The target is a bacterial protein containing an FMN-binding domain.

Target sequence: MKQLVGDGEIVCWEAYDESGQLIGYAFAKDIPEAVADIPGAEDMDKYQVFGIIDPKEYKIINLDIAIHPEMVKEPWTMDVAEPGFEKQFIGLMVEEVNLSPDGKIDAITDATLSSTWITDGIREKVKEIIKKAKAKPEMS

The site is a stretch of β-sheet with neighboring loops and helices. The target's W13, F50 and I52 offer hydrophobic surface, Q48, N62 and D64 offer polar groups, and D79, E82 and E86 form an acidic flank. The binder, a 63-residue miniprotein, meets this site mainly with two helices.

Starting binder: EEIDVYGLAGKIKFETDTSDPVQIFLIAQELIRKEAPKYESRKEVNELKWAAQQLFLKLLNAQ

Folding the sequences together gives this model.
Amino acid sequence: MKQLVGDGEIVCWEAYDESGQLIGYAFAKDIPEAVADIPGAEDMDKYQVFGIIDPKEYKIINLDIAIHPEMVKEPWTMDVAEPGFEKQFIGLMVEEVNLSPDGKIDAITDATLSSTWITDGIREKVKEIIKKAKAKPEMS
Amino acid sequence: EEIDVYGLAGKIKFETDTSDPVQIFLIAQELIRKEAPKYESRKEVNELKWAAQQLFLKLLNAQ
Repeated sequence: MKQLVGDGEIVCWEAYDESGQLIGYAFAKDIPEAVADIPGAEDMDKYQVFGIIDPKEYKIINLDIAIHPEMVKEPWTMDVAEPGFEKQFIGLMVEEVNLSPDGKIDAITDATLSSTWITDGIREKVKEIIKKAKAKPEMS
Repeated sequence: EEIDVYGLAGKIKFETDTSDPVQIFLIAQELIRKEAPKYESRKEVNELKWAAQQLFLKLLNAQ
């Protein structure tokens, strides 16, 4: 398995099938800790996202959002970690990974901050992956 | 609950003969998603998802 690394940090991993063909870029992204200067945000940190983007168009083809177990407090916050929210990302290009109307993601009712931070974190991670993937091929 | 995730990881490694962290996670994800409708606790499903992601990172860090 090959890693794409930027400045000593792992950006993502190249996923290969049994024939050795690249089938995607897998990533993990911690969604930010509470922002102390935003009221009510201190309980919305500690989401973790696993994802895969395809190698041809960089579309999201797999997404899994989990909440740190100690931070699961209200039922509506769990909706961001469930298929109803997760499936909205499947098939999106990076520029579509924004809340509606700027992109195609509908925020979870009563979880707008969590929806925003997760969506922004995914978009920024996918941008980083695309940048590294496009920079790689020139060394032959 | 944590025991369930570690048991799942061991089962995957024995049954699939793979040590690829991405493949192990994808198998775990599929199993959790198939079993999710059978759980009455959304919190329990989330804990399994979280633990599977921690397993993924642990396997990557061991490489």

All structures here are modeled, so every effect on binding is a prediction, not a measurement. Each candidate is compared with its parent, the best design up to that point.

## Candidate 1: F56A

Introducing F56A into the binder increases its predicted affinity. In helix 2, F56 lies against the target's W13 and F50. Alanine keeps only F50, while the binder's L57 now reaches W13 and its K49 gains a salt bridge to target D64. Removing the ring may let the helix settle more favorably. F56A is carried forward.

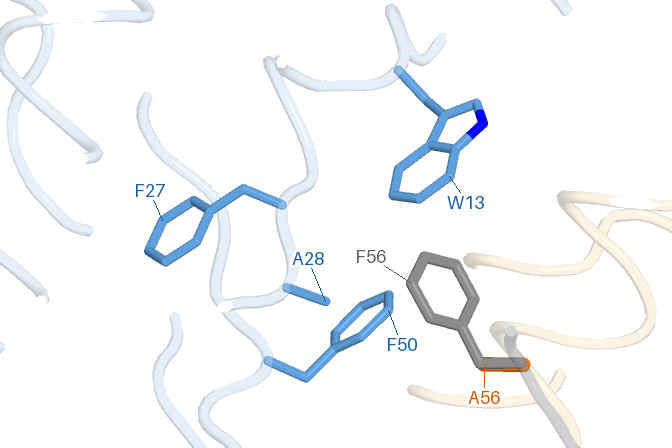
F56A near target W13 and F50, with the old side chain gray, the new one orange and target residues blue. In every panel, a dashed line is a polar contact in that particular model; only those that persist from model to model count as bonds in the text.

## Candidate 2: D20E+E40Y

With D20E+E40Y, the target is expected to be held more tightly. Both positions are in loops. E20 grazes the target's Y16 and D17, where D20 grazed its M1, and position 40 makes no lasting contact either way. Binder T18, V22 and Q23 gain packing against target E18, I52 and D17, respectively. The benefit may be indirect, and neither change can be credited alone. This candidate becomes the parent.

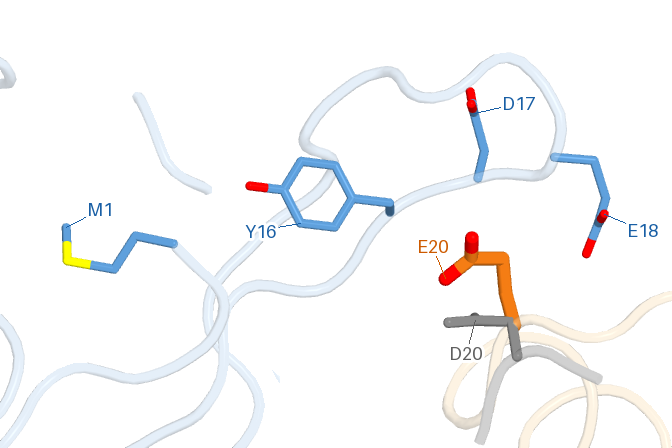
D20E beside target M1, Y16, D17 and E18.

## Candidate 3: Q53N

The Q53N variant's modeled affinity is far lower than the parent's. From helix 2, Q53 hydrogen-bonds to both side chain and backbone of the target's Q48 and D64, and rests on F50. Asparagine retains only a bond to D64. It has the same amide but is one carbon shorter, which suggests that reach is essential here.

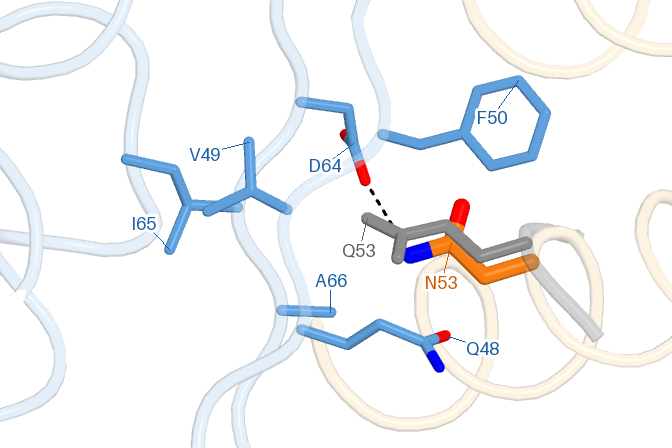
Q53N among target Q48, F50 and D64.

## Candidate 4: E30D

The E30D variant is predicted to bind about as strongly as the parent. Neither acid engages the target from this position in helix 1. Binder T18 and Q23 lose their packing on target E18 and D17, so those peripheral contacts appear dispensable. The parent stays.

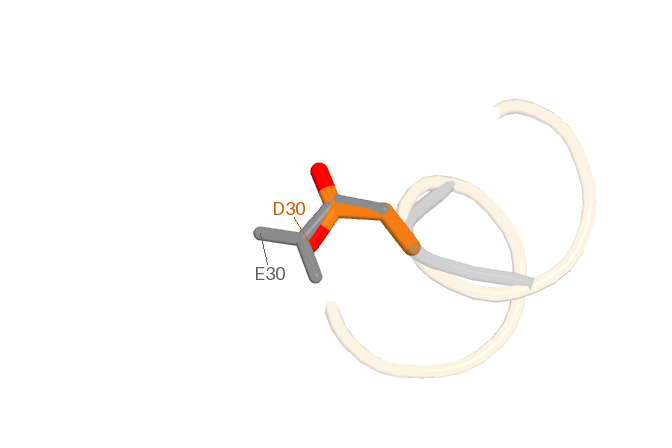
E30D, with no target residue close enough to be drawn.

## Candidate 5: Q23E

Q23E makes little difference to computed binding. Q23, in helix 1, leans on the target's D17, whereas glutamate makes no stable contact. Like charges may keep the two apart, but the lost contact evidently contributes little. The change is not kept.

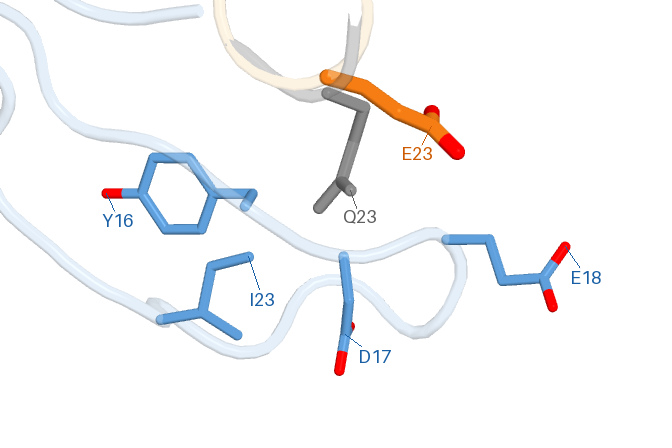
Q23E near target Y16, D17 and E18.

## Candidate 6: Q29N+R42Y+L57I

Introducing Q29N+R42Y+L57I leaves predicted affinity about unchanged. In helix 1, N29 still bonds to the target's D64 but gives up N62 and the L63 backbone. In helix 2, Y42 trades salt bridges with target D79 and E82 for packing on I67 and a bond to the A81 backbone. I57 preserves leucine's contacts with target W13, A28 and F50. Gains and losses may cancel, and the parent stays.

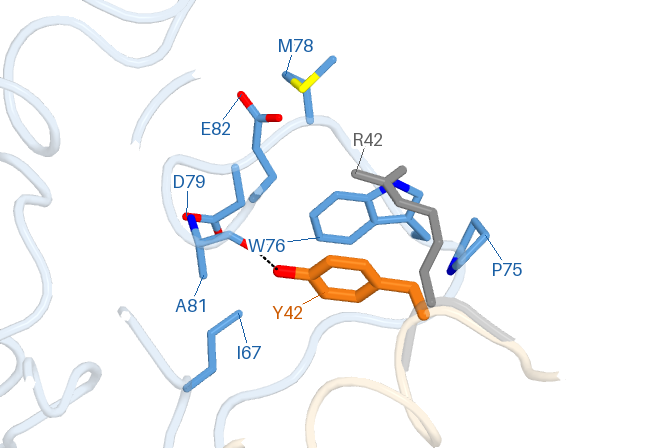
R42Y among target I67, D79, A81 and E82.

## Candidate 7: R42Q+L60D

Should R42Q+L60D be adopted, the target is expected to be held far more weakly. Q42 replaces the salt bridges to target D79 and E82 with hydrogen bonds. Near the end of helix 2, D60 bonds to the target's W13 but loses leucine's contact with F50. Since candidate 6 gives up the same salt bridges without net harm, placing a charge against this aromatic patch is the likelier cause.

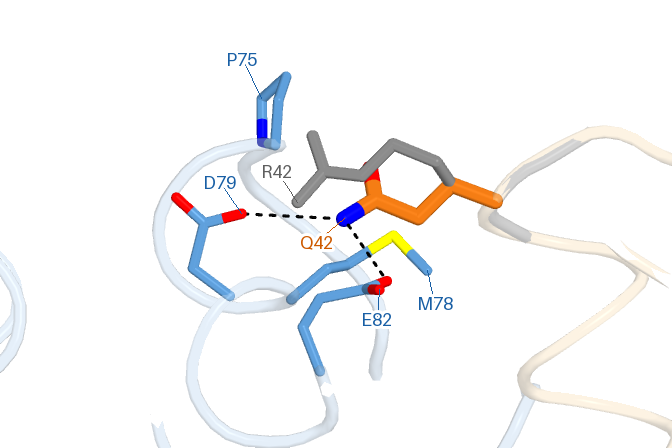
R42Q beside target M78, D79 and E82.

## Candidate 8: E20M+V22Y+L26Y

The E20M+V22Y+L26Y variant has much lower predicted affinity than the parent. M20 loses touch with the target. In helix 1, V22 and L26 both cover the target's I52. Y22 keeps I52 but exchanges target A15 for M1 and A26, while Y26 retains only N62. The rings may be too bulky for a surface that compact aliphatic groups fit, though no change is tested alone.

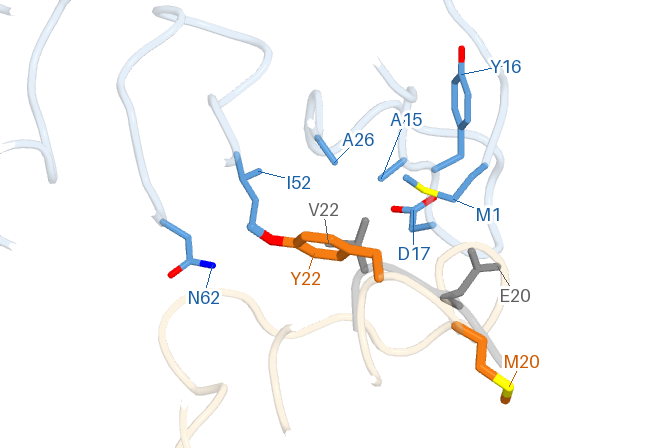
V22Y and E20M near target M1, A15, Y16, D17, A26 and I52.

## Candidate 9: D17Y+F25K+Q63K

The D17Y+F25K+Q63K variant probably binds about as strongly, according to the model. Binder loop positions 17 and 63 make little or no contact. In helix 1, F25 lies against the target's F50 and D64. Lysine keeps F50 and forms a salt bridge with D64, while binder Q29 loses its bond to that aspartate. The new charge pair may offset the missing ring. The parent is retained.

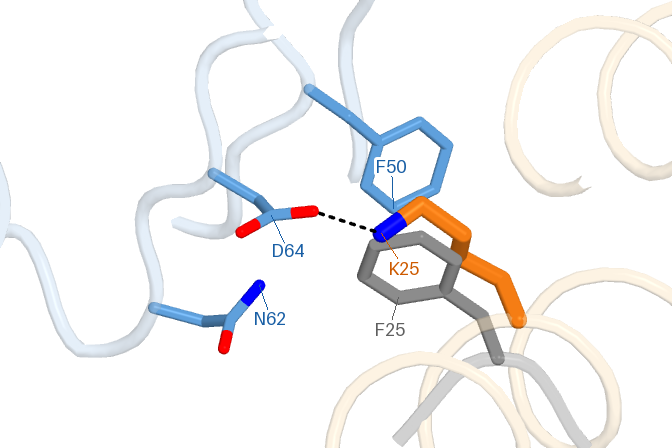
F25K beside target F50, N62 and D64.

## Candidate 10: F25H

F25H is predicted to impair binding. Histidine still touches the target's F50 and hydrogen-bonds to D64, but binder Q29 loses its bonds to both N62 and D64. Histidine is less hydrophobic than phenylalanine and, unlike lysine, usually uncharged, so it may offer too little to make up for that disruption.

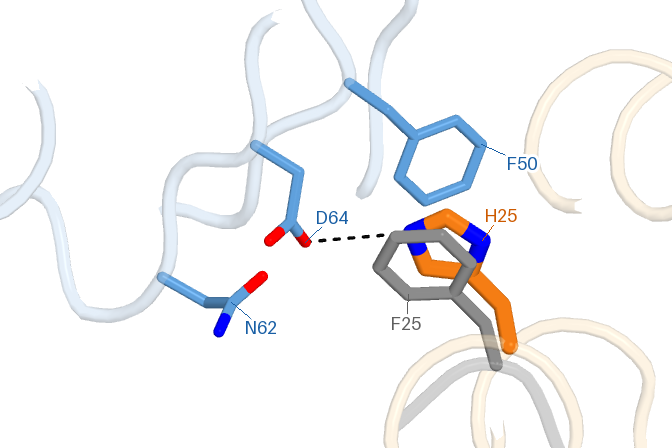
F25H next to target F50, N62 and D64.

## Candidate 11: Q29D+K49N+L57A

Introducing Q29D+K49N+L57A sharply decreases predicted affinity. The model finds no reliable placement for the binder, so only the old contacts can guide us. K49, in helix 2, forms salt bridges with the target's D64 and E86 and bonds to the I65 and A81 backbone. Asparagine lacks its charge and length. D29 would put an acid beside target D64, and A57 removes hydrophobic bulk. Any of these could contribute.

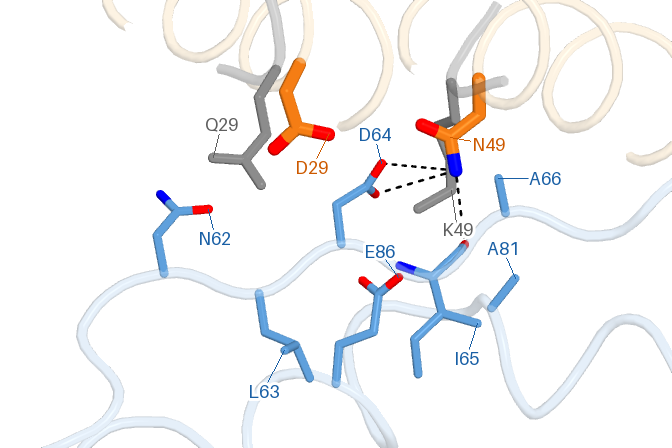
K49N and Q29D with target N62, D64, I65, A81 and E86.

## Candidate 12: K49V+W50Y+N61L

With K49V+W50Y+N61L, all in helix 2, the modeled hold on the target is far weaker. V49 only brushes the target's D64 and A66, losing lysine's whole polar network. Y50 keeps most of tryptophan's packing, dropping target I67 but adding a bond to H68, and L61 settles against target W13. The loss of K49 is the most plausible explanation.

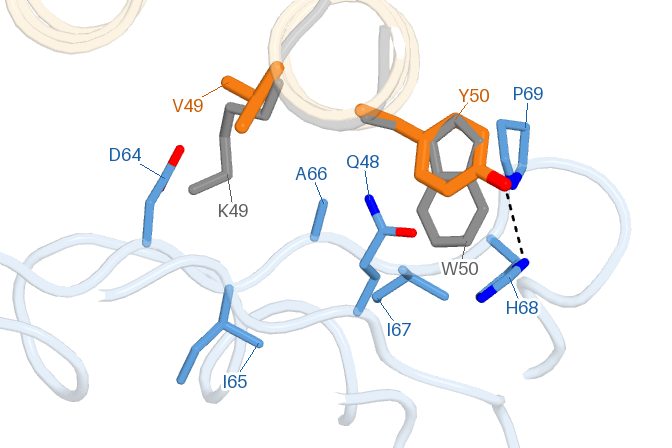
W50Y and K49V along target Q48 and D64 through P69.

## Candidate 13: K43E

The K43E variant's predicted affinity is about the same as the parent's. In helix 2, K43 just grazes the target's M78, while glutamate lies against V72 and M78. Binder R42 also gains a bond to the target's P75 backbone. Neither residue at 43 forms a salt bridge, which may explain the tolerance for charge reversal. The parent stays.

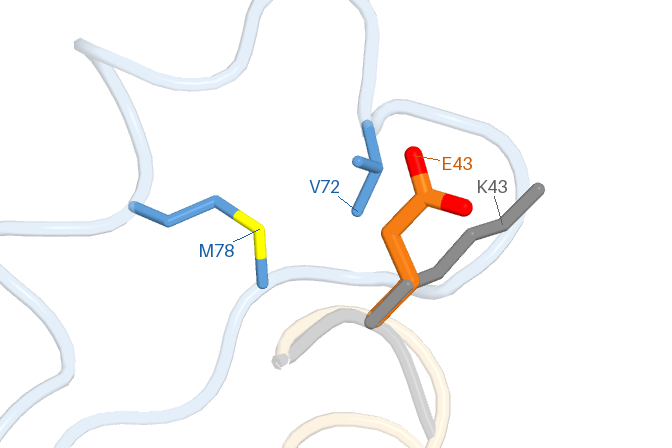
K43E near target V72 and M78.

## Candidate 14: Q29N+L57A

The Q29N+L57A variant is expected to bind far less strongly. N29 again hydrogen-bonds only to the target's D64. A57 scarcely reaches target W13 and leaves A28 and F50 altogether. Candidate 6 tolerates Q29N alongside R42Y and an isoleucine at 57, so the likely problem here is the hydrophobic space that alanine leaves empty.

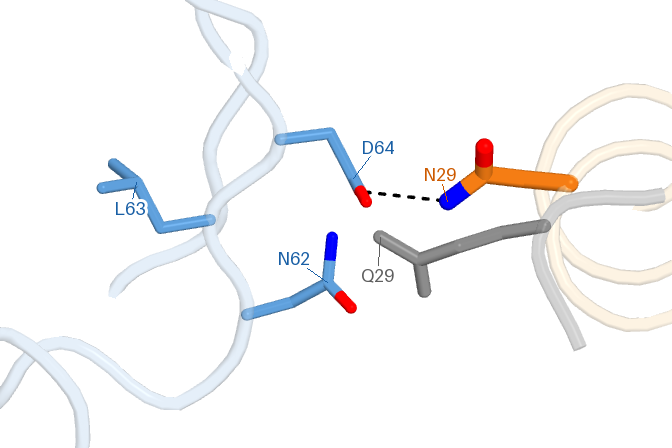
Q29N beside target N62, L63 and D64.

## Candidate 15: L26I+K43W

L26I+K43W has little effect on predicted binding. I26 keeps the target's I52 but loses N62, so an aliphatic group still covers the hydrophobic spot. W43 rests on target K73 and bonds to its backbone, with no net benefit from the pair. Neither change is kept.

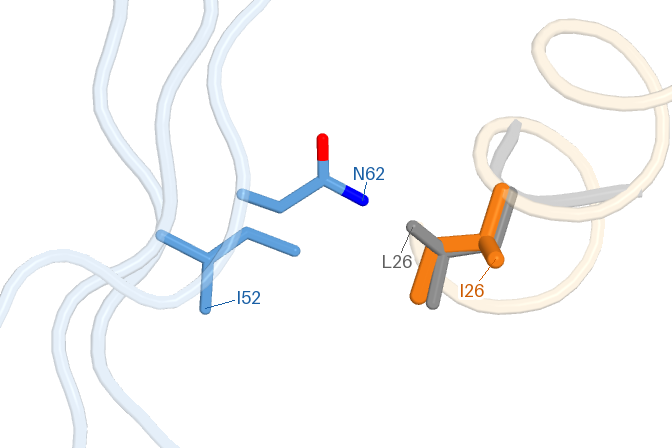
L26I against target I52 and N62.

## Candidate 16: E1M+D4F+K43E

Introducing E1M+D4F+K43E increases predicted affinity. Positions 1 and 4, in the binder's first strand, have no lasting target contact before or after. E43 touches target V72, binder R42 bonds to the target's P75 backbone, and binder Q53 regains packing on target Q48. K43E alone makes little difference, so the strand changes seem to be needed, though the contacts do not show why. This candidate becomes the parent.

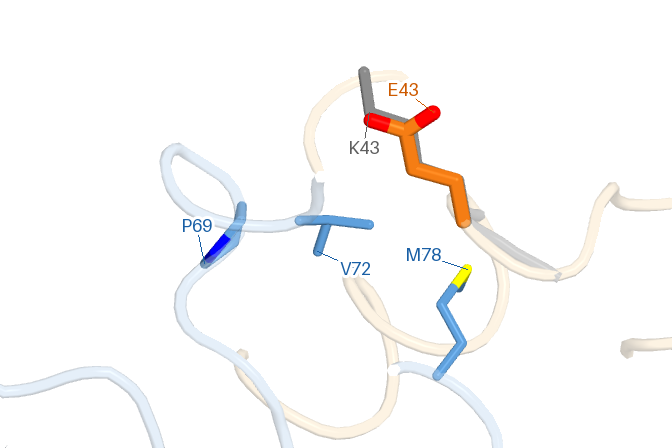
K43E with target P69, V72 and M78.

## Candidate 17: L8F+R42K+Q53H

Should L8F+R42K+Q53H be adopted, the target is predicted to be held about equally tightly. From a loop, F8 rests on the target's P69, which leucine only grazed. K42 keeps the salt bridge to target D79 but loses E82 and P75. H53 gives up glutamine's backbone bonds, yet still bonds to target Q48 and D64 and packs more broadly. Unlike asparagine, histidine seems able to span this site. The parent is retained.

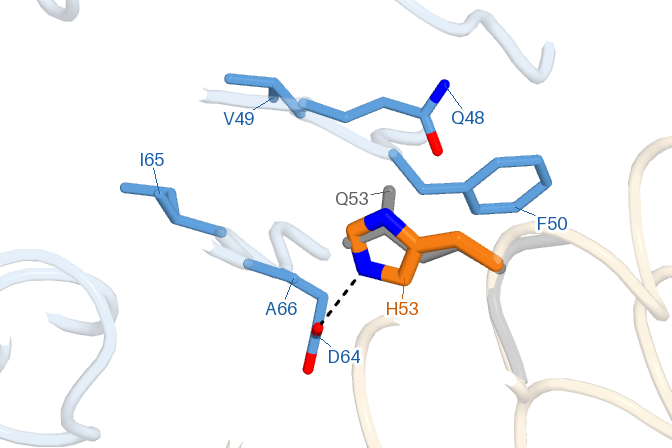
Q53H among target Q48, V49, F50, D64, I65 and A66.

## Candidate 18: E20S+Q23E+L48I

The E20S+Q23E+L48I variant's computed affinity is lower than the parent's. S20 loses glutamate's light contact with the target's K2, Y16 and D17. E23 loses packing on target D17 and a bond to the Y16 backbone. Position 48, in helix 2, does not engage the target. Q23E alone is tolerated in an earlier parent, so loosening positions 20 and 23 together may matter, though an indirect effect of L48I remains possible.

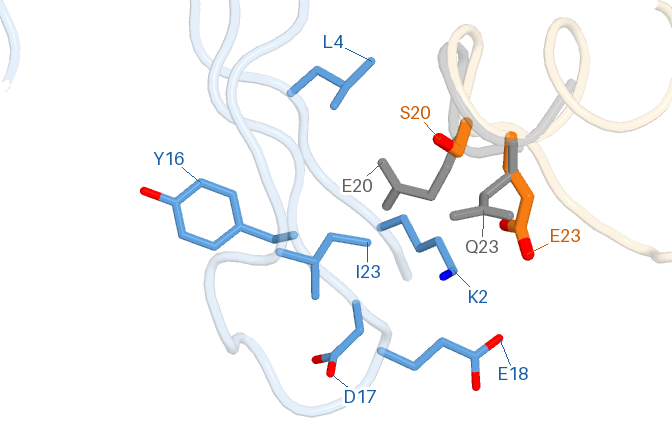
Q23E and E20S near target K2, Y16, D17 and E18.

## Candidate 19: W50S+Q53F+A56R

The W50S+Q53F+A56R variant is predicted to bind much less strongly. W50 covers the target's Q48 and A66 through P69, whereas serine only touches P69 and bonds to Q48. F53 packs against target Q48, V49 and F50 but cannot make glutamine's hydrogen bonds. R56 keeps target F50 while adding bulk and charge where alanine did well. Each change plausibly carries a cost.

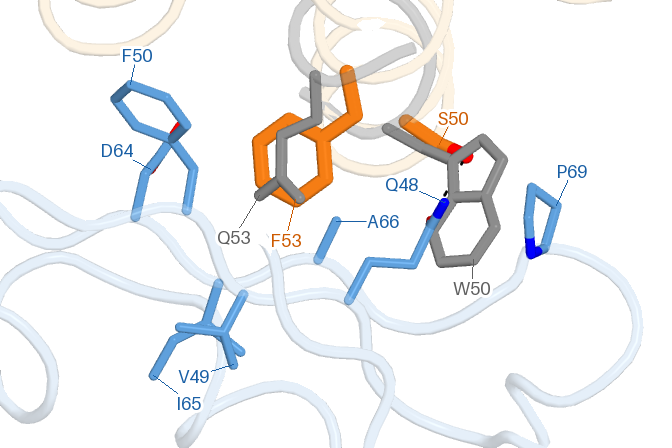
Q53F and W50S with target Q48, F50, D64, A66 and P69.

## The resulting design

The best design is candidate 16, which carries E1M+D4F+D20E+E40Y+K43E+F56A. Its predicted binding is far better than that of the starting binder, and its interface is modeled with confidence.

Final binder: MEIFVYGLAGKIKFETDTSEPVQIFLIAQELIRKEAPKYYSREEVNELKWAAQQLALKLLNAQ

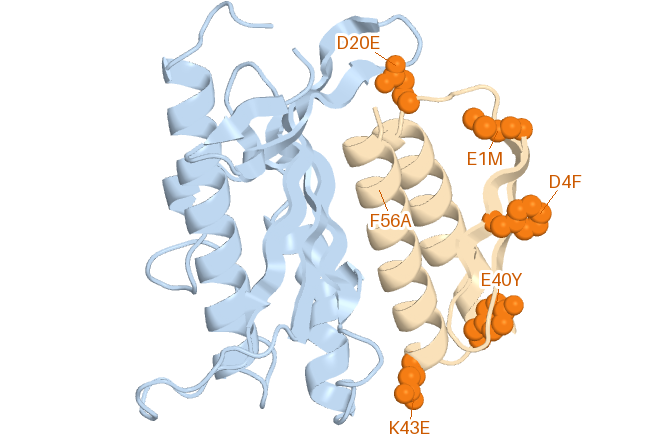
The final complex, with the target pale blue, the binder pale orange and the side chains that differ from the start as orange spheres.

## What this target wants

The predictions favor a polar center built around the target's D64. Binder position 53 needs both reach and hydrogen bonding, which glutamine supplies and histidine may approximate. Position 49 appears to need lysine, linking target D64 and E86. Binder Q29 and R33 support this center, although R33 is never varied.

Around it, the models favor hydrophobic cover: leucine or isoleucine at binder position 57 and leucine at 60 for target W13 and F50, compact aliphatic residues at 22 and 26 for target I52, and a large aromatic at 50 for target A66 through P69. Alanine beats phenylalanine at 56. Position 25 suits phenylalanine, and possibly lysine, better than histidine. Binder positions 30, 42 and 43 are more forgiving.

The predictions argue against shortening binder residue 53. Less directly, because the changes come in combinations, they also argue against removing the charge at 49, shrinking 50 or 57, placing an acid at 60, and crowding 22 and 26 with aromatic rings.